# Recognition of a Nudix Hydrolase Domain by a Nanobody: A Case Study

The target is a Nudix hydrolase domain-containing protein from the Terrabacteria group, and the binder is a nanobody. Both chains are numbered sequentially from their first residue.

Target sequence: MTKIRPLALGVICRGDDLLVFEGRDHAKGETYHRPLGGGIEFGETAAEALHREFQEELAAELTSVEQIAVLENVFTFEGRPGHEIVFLFTADLIDKAFYERDEVGVVLDDGARVHWLPMADVASGKAILYPDGLADLLAARD

Starting nanobody sequence: EVQLVESGGGLVQAGGSLRLSCVASGIIVSKSIIAWYRQPPGNERDWVATIFRSLTVYADSVKGRFTVSRDNAKNTLYLQMNSLEPEDTATYYCWDKGNKIWGQGTLVTVSS

Predicted complex (target, then binder):
Amino acid sequence: MTKIRPLALGVICRGDDLLVFEGRDHAKGETYHRPLGGGIEFGETAAEALHREFQEELAAELTSVEQIAVLENVFTFEGRPGHEIVFLFTADLIDKAFYERDEVGVVLDDGARVHWLPMADVASGKAILYPDGLADLLAARD
Amino acid sequence: EVQLVESGGGLVQAGGSLRLSCVASGIIVSKSIIAWYRQPPGNERDWVATIFRSLTVYADSVKGRFTVSRDNAKNTLYLQMNSLEPEDTATYYCWDKGNKIWGQGTLVTVSS
């Protein structure tokens, strides 16, 4: 029924902007933002899942992939409990065209808006960034 | 133990300037998300400004008048307040997002 989900997420930066998709939590009435990525499938490493998810979601190839943290994420989403172990990576997109536009695209399988989120909006409270602790981790790294 | 200690508040005439300090211990200011809030008498705390790495962001009500800076050697955050107005009268607090810790506050009173 409930399970702990292993997740791989990719932090892609354009200066002080972060590549995110936009999502909705209807129970909370909130718009939120999260880095792209997804569940680690049986037989994959976290890095392999990251590459696969970026290809599936954005048709994008990654370079400079580096694991920077593992986060434990216990939360409520859509009024239901969630529990994730998040393997967090930094990476770059090979195709530089992605960096040259503010509206990057949509997630290919569900249409979620993909864009560059200014970290100033996270700092001011204008934008919600998940998972919890991500902004604090980025602040600590220089 | 994380501590934040604000200082530099006082009585100032409208149009004047004041610099507040927030001395931190138990965290490294340059690696933290730290914000200034203020609580006007009889009101809720309002966000004023946040510093995050090289970014500084401000509430619309204080843009152009207030500046956040830090001194990493002293592990201290500053709030420079210029062109003060009576509406800026409040107790000013610094807040560390990561540990969810408030300082004790410093009172600023702006007289007309």

The structures described here, and every gain, loss or absence of change, are computational estimates, not laboratory measurements.

## 1. Glutamate at 31 and proline at 57

The starting nanobody is the first incumbent, the design each newcomer must beat. This design carries two mutations: glutamate in place of Lys31, in CDR1, and proline in place of Val57, in CDR2. Lys31 packs against the target's Ala140, while Val57 rests on Ala120, Ala123 and Ser124 of a target helix.

The double mutant is a far poorer predicted binder, and the incumbent stays. The model no longer places the binder reliably, so there are no new contacts to interpret. Glutamate reverses a charge and proline restricts the backbone, but the two effects cannot be separated here.

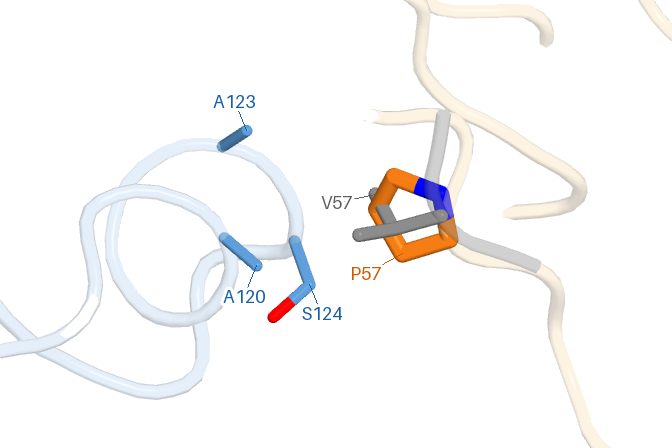
Proline in place of Val57, with the old side chain in gray, the new one in orange and the target's Ala120, Ala123 and Ser124 in blue. In every panel, a dashed line is a polar contact in that particular model; the description keeps to bonds found in a majority of the models.

## 2. Isoleucine at 50

Thr50, in CDR2, packs on the target's Ala123, and its side chain hydrogen-bonds to that residue's backbone. The mutation is isoleucine in place of Thr50.

Predicted affinity decreases sharply, and the incumbent is retained. Isoleucine cannot make the side-chain hydrogen bond, but whether that loss drives the result is uncertain, because the predicted complex is too unsettled to show what replaces it.

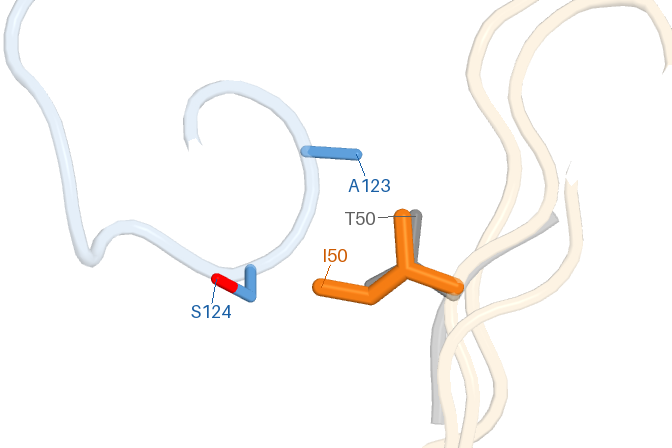
Isoleucine in place of Thr50, shown with the target's Ala123 and Ser124.

## 3. Tyrosine at 52 and arginine at 97

Two mutations arrive together: tyrosine in place of Phe52, in CDR2, and arginine in place of Lys97, in CDR3. Phe52 lies on the target's Met119 and Ala139; Lys97 forms a salt bridge with the target's Asp136.

This design is a better predicted binder and becomes the incumbent, so Tyr52 and Arg97 are carried forward. Both newcomers keep their predecessors' contacts. Tyrosine remains aromatic while adding a polar hydroxyl, and arginine preserves the positive charge. The listed contacts do not explain the gain, nor do they show which mutation supplies it.

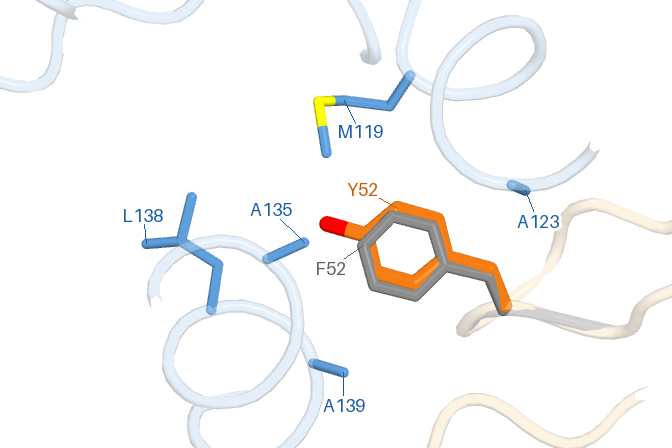
Tyrosine in place of Phe52, shown with the target's Met119, Ala123, Ala135, Leu138 and Ala139.

## 4. Isoleucine at 50 and tryptophan at 52

Isoleucine in place of Thr50 returns, now joined by tryptophan in place of Tyr52. In the incumbent, Thr50 hydrogen-bonds to the backbone of the target's Ala123 and packs on it, and Tyr52 covers Met119 and Ala139.

The pair makes a far poorer predicted binder, leaving the incumbent unchanged. Again the modelled interface is unreliable. Isoleucine at 50 already fares badly alone, so this result says little about tryptophan at 52.

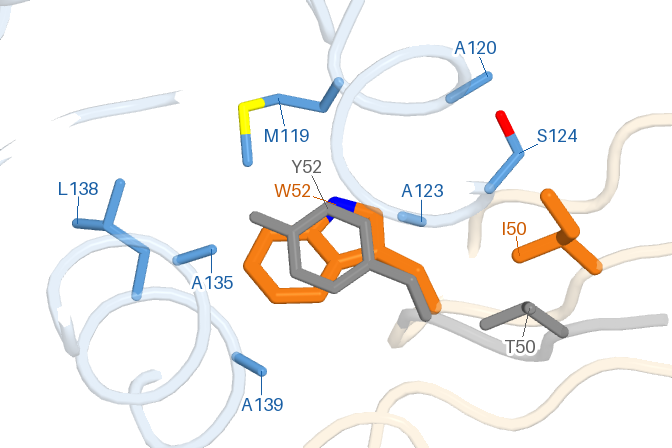
Tryptophan in place of Tyr52 and isoleucine in place of Thr50, shown with the target's Met119, Ala120, Ala123, Ser124, Ala135, Leu138 and Ala139.

## 5. Serine at 57

This time Val57 changes alone, with serine in place of Val57. The valine packs on the target's Ala120, Ala123 and Ser124.

Predicted affinity decreases by a large margin; the incumbent holds. Ser57 makes only slight contact with Ala120 and Ser124. Elsewhere, Ile33 reaches Ala123, Trp47 meets Lys126 and Thr50 touches Ser124, but Thr50 loses its hydrogen bond and Arg53 its packing on Ala139. A likely reason is that serine, smaller and more polar, covers this largely nonpolar patch less well than valine.

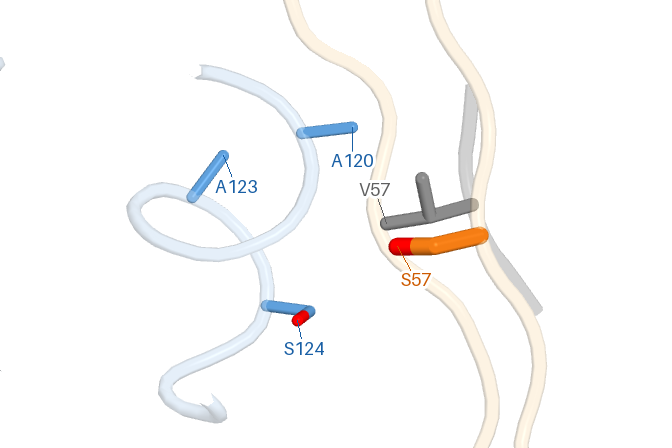
Serine in place of Val57, shown with the target's Ala120, Ala123 and Ser124.

## 6. Arginine at 52

The mutation is arginine in place of Tyr52, whose aromatic ring packs on the target's Met119 and Ala139.

The result is a far poorer predicted binder, and Tyr52 stays in the incumbent. No dependable arrangement emerges for the mutant. Arginine gives up the aromatic ring and brings a charge to a surface made mostly of nonpolar side chains, which plausibly costs more than it returns.

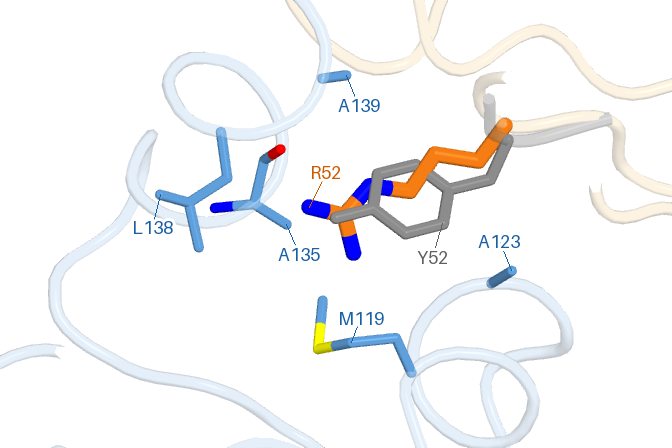
Arginine in place of Tyr52, laid onto the earlier design's pose, with the target's Met119, Ala123, Ala135, Leu138 and Ala139.

## 7. Leucine at 33

Ile33, in CDR1, packs on the target's Ala135, Asp136 and Ala139. Here the mutation is leucine in place of Ile33.

This is a poorer predicted binder, so the incumbent keeps its isoleucine. Leu33 lies near those same three residues and Ala123, but touches all four only lightly. Since the two side chains are equally nonpolar and alike in size, the difference probably lies in shape: isoleucine's branching seems to suit this site better.

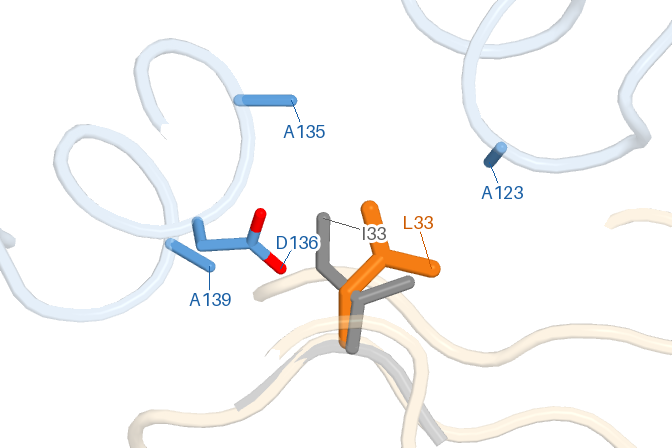
Leucine in place of Ile33, shown with the target's Ala123, Ala135, Asp136 and Ala139.

## 8. Threonine at 99

Asn99 belongs to CDR3 but has no lasting contact with the target. The mutation is threonine in place of Asn99.

Predicted affinity is essentially unchanged, and the incumbent is kept. Thr99 also makes no lasting contact. Exchanging one uncharged polar residue for another away from the interface would be expected to matter little.

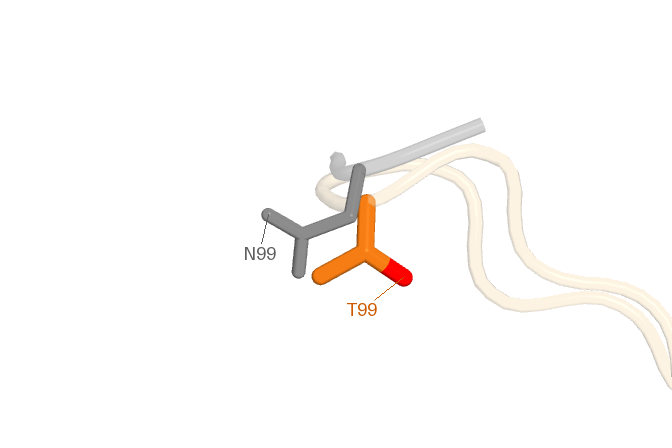
Threonine in place of Asn99, with no target residue close enough to be drawn.

## 9. Proline at 56

Thr56, in CDR2, likewise has no steady contact with the target. The mutation is proline in place of Thr56.

The design is a better predicted binder and replaces the incumbent, carrying Pro56 forward. Pro56 itself touches nothing on the target, yet its neighbors shift. Ile33 and Tyr52 now pack on Ala123, while Ile33 leaves Asp136. Arg53 exchanges a salt bridge with Asp142 for one with Asp16, and no longer packs on Ala139. Proline restricts the backbone, so the benefit may be indirect, through a loop better held for binding.

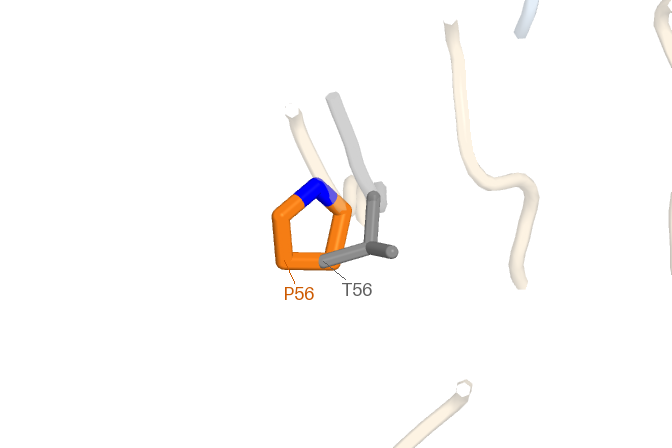
Proline in place of Thr56, with no target residue close enough to be drawn.

## 10. Alanine at 98

Gly98, in CDR3, uses its backbone to hydrogen-bond to the target's Asp136. The mutation is alanine in place of Gly98.

It makes no appreciable difference to predicted affinity, and the incumbent remains. Ala98 keeps the backbone hydrogen bond and adds packing on Asp136. The added methyl group is small, and its extra contact appears to bring no net benefit.

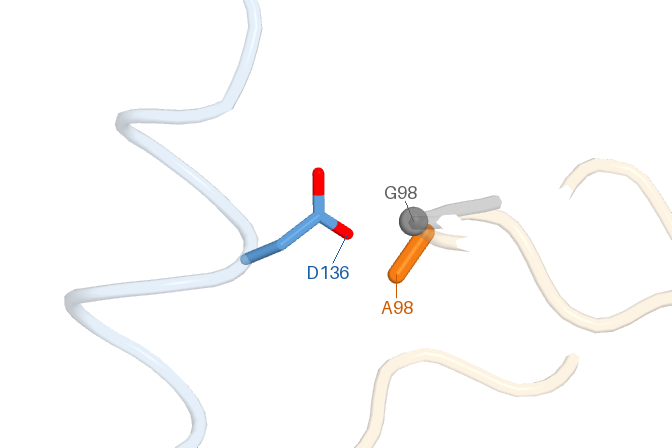
Alanine in place of Gly98, shown with the target's Asp136.

## 11. Phenylalanine at 52

Tyr52 now packs on the target's Asp16, Met119, Ala123 and Ala139. The mutation, phenylalanine in place of Tyr52, removes only the hydroxyl.

Predicted affinity falls steeply, and the incumbent retains tyrosine. Phe52 still packs on Met119 and Ala139 and gains Leu138, but leaves Asp16 and Ala123. Ile33 moves from Ala123 to Asp136, Leu55 packs on Ala120, and Arg53 loses its salt bridge with Asp16. The polar hydroxyl probably helps tyrosine suit a site that includes a charged aspartate as well as nonpolar residues.

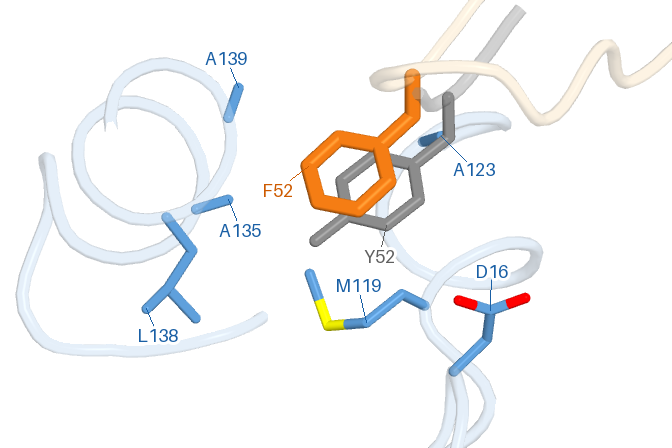
Phenylalanine in place of Tyr52, shown with the target's Asp16, Met119, Ala123, Ala135, Leu138 and Ala139.

## 12. Asparagine at 53 and histidine at 97

This design combines asparagine in place of Arg53, in CDR2, with histidine in place of Arg97. Arg53 forms a salt bridge with the target's Asp16, hydrogen-bonds to the backbone of Leu138 and packs on Asp142. Arg97 forms a salt bridge with Asp136.

Together they give a poorer predicted binder, and both arginines stay in the incumbent. Asn53 hydrogen-bonds to Asp16; His97 hydrogen-bonds to Asp136 and packs on it. Lys31 gains a hydrogen bond to the backbone of Ala140, while Tyr52 loses Ala139. Replacing two salt bridges with hydrogen bonds may weaken the charge pairing, though the share owed to each mutation is unknown.

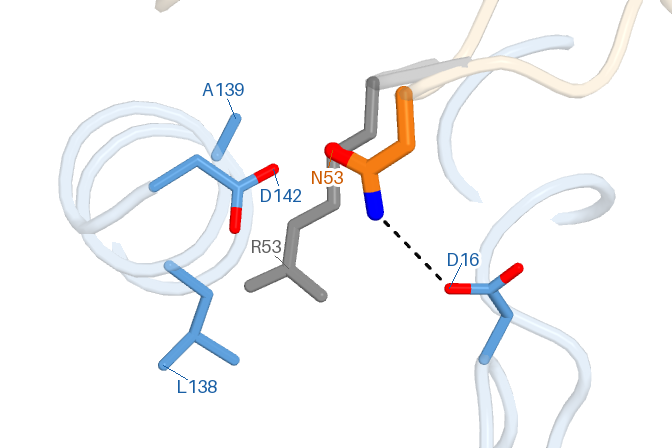
Asparagine in place of Arg53, shown with the target's Asp16, Leu138, Ala139 and Asp142.

## 13. Asparagine at 50

In the incumbent, Thr50 packs on the target's Ala123. The mutation is asparagine in place of Thr50.

This is a poorer predicted binder, so threonine remains. Asn50 still packs on Ala123, and the contacts alone do not account for the decline. One possibility is that asparagine's polar amide is a poor match for alanine's nonpolar side chain.

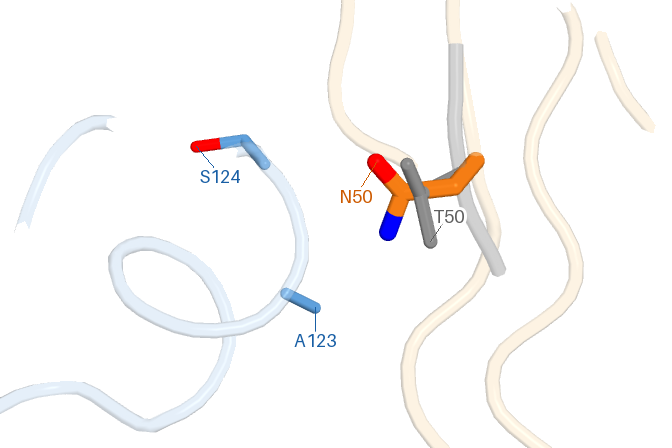
Asparagine in place of Thr50, shown with the target's Ala123 and Ser124.

## 14. Valine at 31

Lys31 packs on the target's Ala140. The mutation, valine in place of Lys31, tests a shorter, uncharged side chain.

Predicted affinity decreases greatly, and the incumbent keeps lysine. Val31 still packs on Ala140, so that contact cannot explain the drop. The lost positive charge is a plausible cause, since Asp136 and Asp142 make this part of the target acidic.

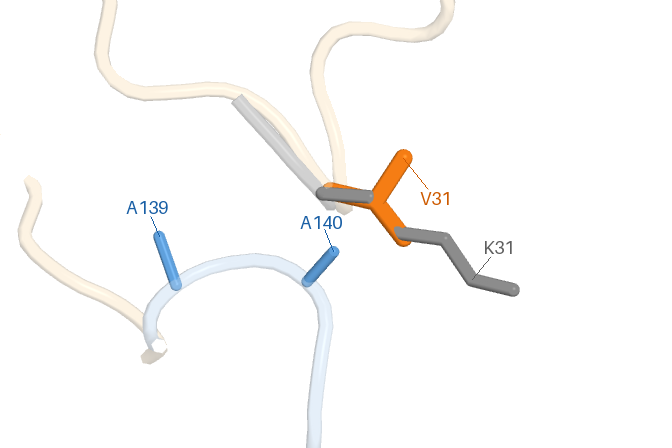
Valine in place of Lys31, shown with the target's Ala139 and Ala140.

## 15. Arginine at 31

The same lysine, packed on the target's Ala140, now changes to another basic residue: arginine in place of Lys31.

The two designs are predicted to bind about equally well, and the incumbent is left as it is. Arg31 keeps the packing, hydrogen-bonds to the backbone of Ala140 and forms a salt bridge with Asp142. Retaining the positive charge may be what preserves predicted affinity; why the added contacts bring no gain is unclear.

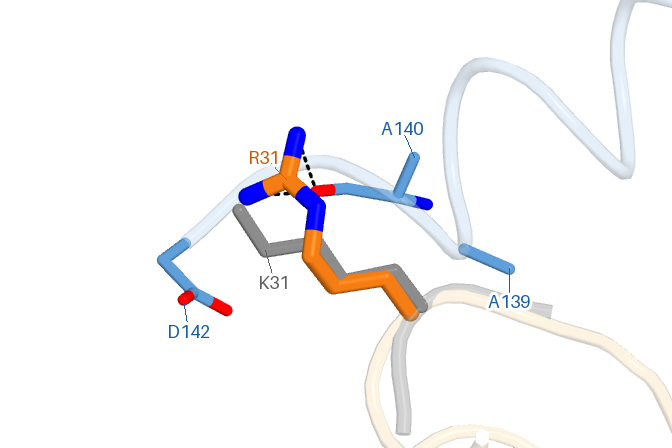
Arginine in place of Lys31, shown with the target's Ala139, Ala140 and Asp142.

## 16. Leucine at 50

Thr50 packs on the target's Ala123. The mutation is leucine in place of Thr50.

Predicted affinity increases, and this design becomes the incumbent, with Leu50 carried forward. Leu50 packs on both Ala123 and Ser124, although Tyr52 gives up Ala123. Leucine's larger nonpolar side chain probably covers more of the helix. That cannot be the whole story, because isoleucine, also large and nonpolar, does badly in an earlier incumbent.

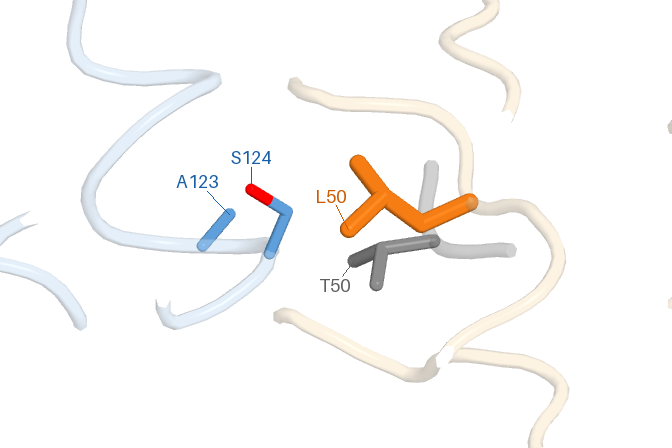
Leucine in place of Thr50, shown with the target's Ala123 and Ser124.

## 17. Alanine at 98, beside Leu50

Alanine in place of Gly98 is tried again, now in the presence of Leu50. Gly98 still makes its backbone hydrogen bond to the target's Asp136.

Once more the predicted affinity barely moves, and glycine stays in the incumbent. Ala98 packs on Asp136, but the backbone hydrogen bond is gone. The new packing may offset that loss.

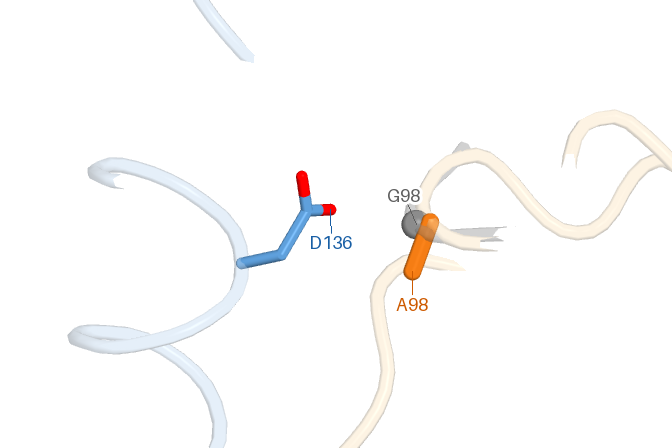
Alanine in place of Gly98, shown with the target's Asp136.

## 18. Aspartate at 53

Arg53 forms a salt bridge with the target's Asp16 and hydrogen-bonds to the backbone of Leu138 and Arg141. The mutation is aspartate in place of Arg53.

The outcome is a far poorer predicted binder, and the incumbent stands. The model finds no trustworthy placement for the mutant. Aspartate puts a negative charge where the target already presents Asp16, so repulsion is a likely contributor.

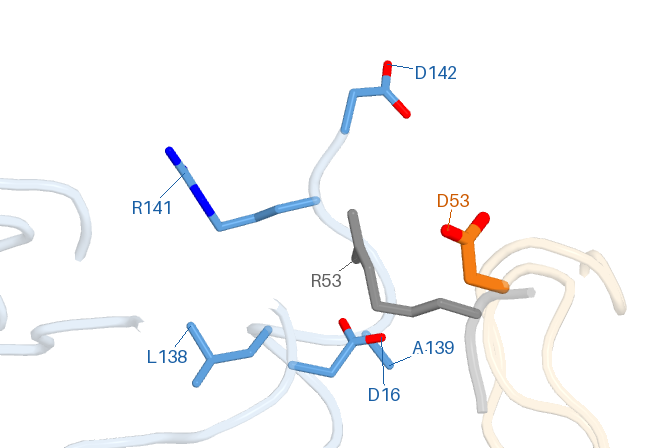
Aspartate in place of Arg53, laid onto the earlier design's pose, with the target's Asp16, Leu138, Ala139, Arg141 and Asp142.

## The best design

The overall best is the design with Leu50, Tyr52, Pro56 and Arg97, a far better predicted binder than the starting nanobody.

Final nanobody sequence: EVQLVESGGGLVQAGGSLRLSCVASGIIVSKSIIAWYRQPPGNERDWVALIYRSLPVYADSVKGRFTVSRDNAKNTLYLQMNSLEPEDTATYYCWDRGNKIWGQGTLVTVSS

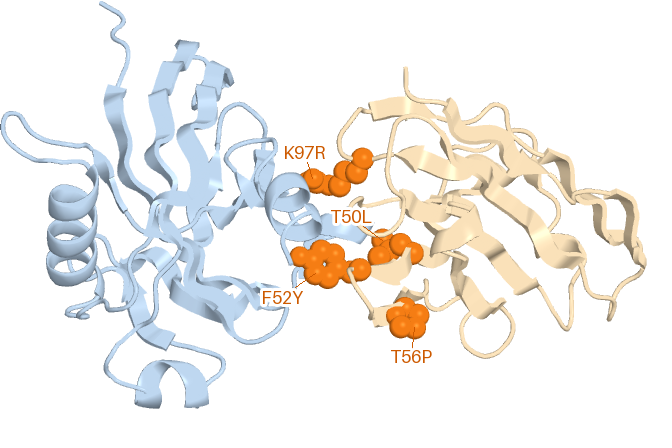
The whole final complex, with the target in pale blue, the binder in pale orange and the side chains that differ from the start as orange spheres.

## What this target wants from a binder

The predictions favor a nonpolar center flanked by positive charge. At the center, position 50 favors leucine, which packs on the target's Ala123 and Ser124; asparagine is poorer, and isoleucine's failure warns that nonpolar character alone is not enough. Position 57 favors valine over serine against the same helix, while proline there remains unresolved because it was paired with glutamate at 31. Position 33 favors isoleucine over leucine.

Position 52 favors tyrosine, an aromatic ring with a hydroxyl, near Asp16 and Met119. Phenylalanine and arginine are much poorer in their respective backgrounds; tryptophan has no clear verdict.

Around this center, the target's aspartates favor basic side chains. Position 53 favors arginine, facing Asp16, and aspartate there is best avoided. Position 31 accepts lysine or arginine but not valine. Position 97 carries a salt bridge to Asp136 and seems to suit arginine, although its changes were always paired with others.

Residues without direct contact still deserve attention: proline at 56 is favored, perhaps through the loop's shape, whereas threonine at 99 is neutral. Alanine at 98 is neutral too, despite lying at the interface. Above all, the predictions advise against placing negative charge beside the target's aspartates or trading snug nonpolar packing for small polar groups.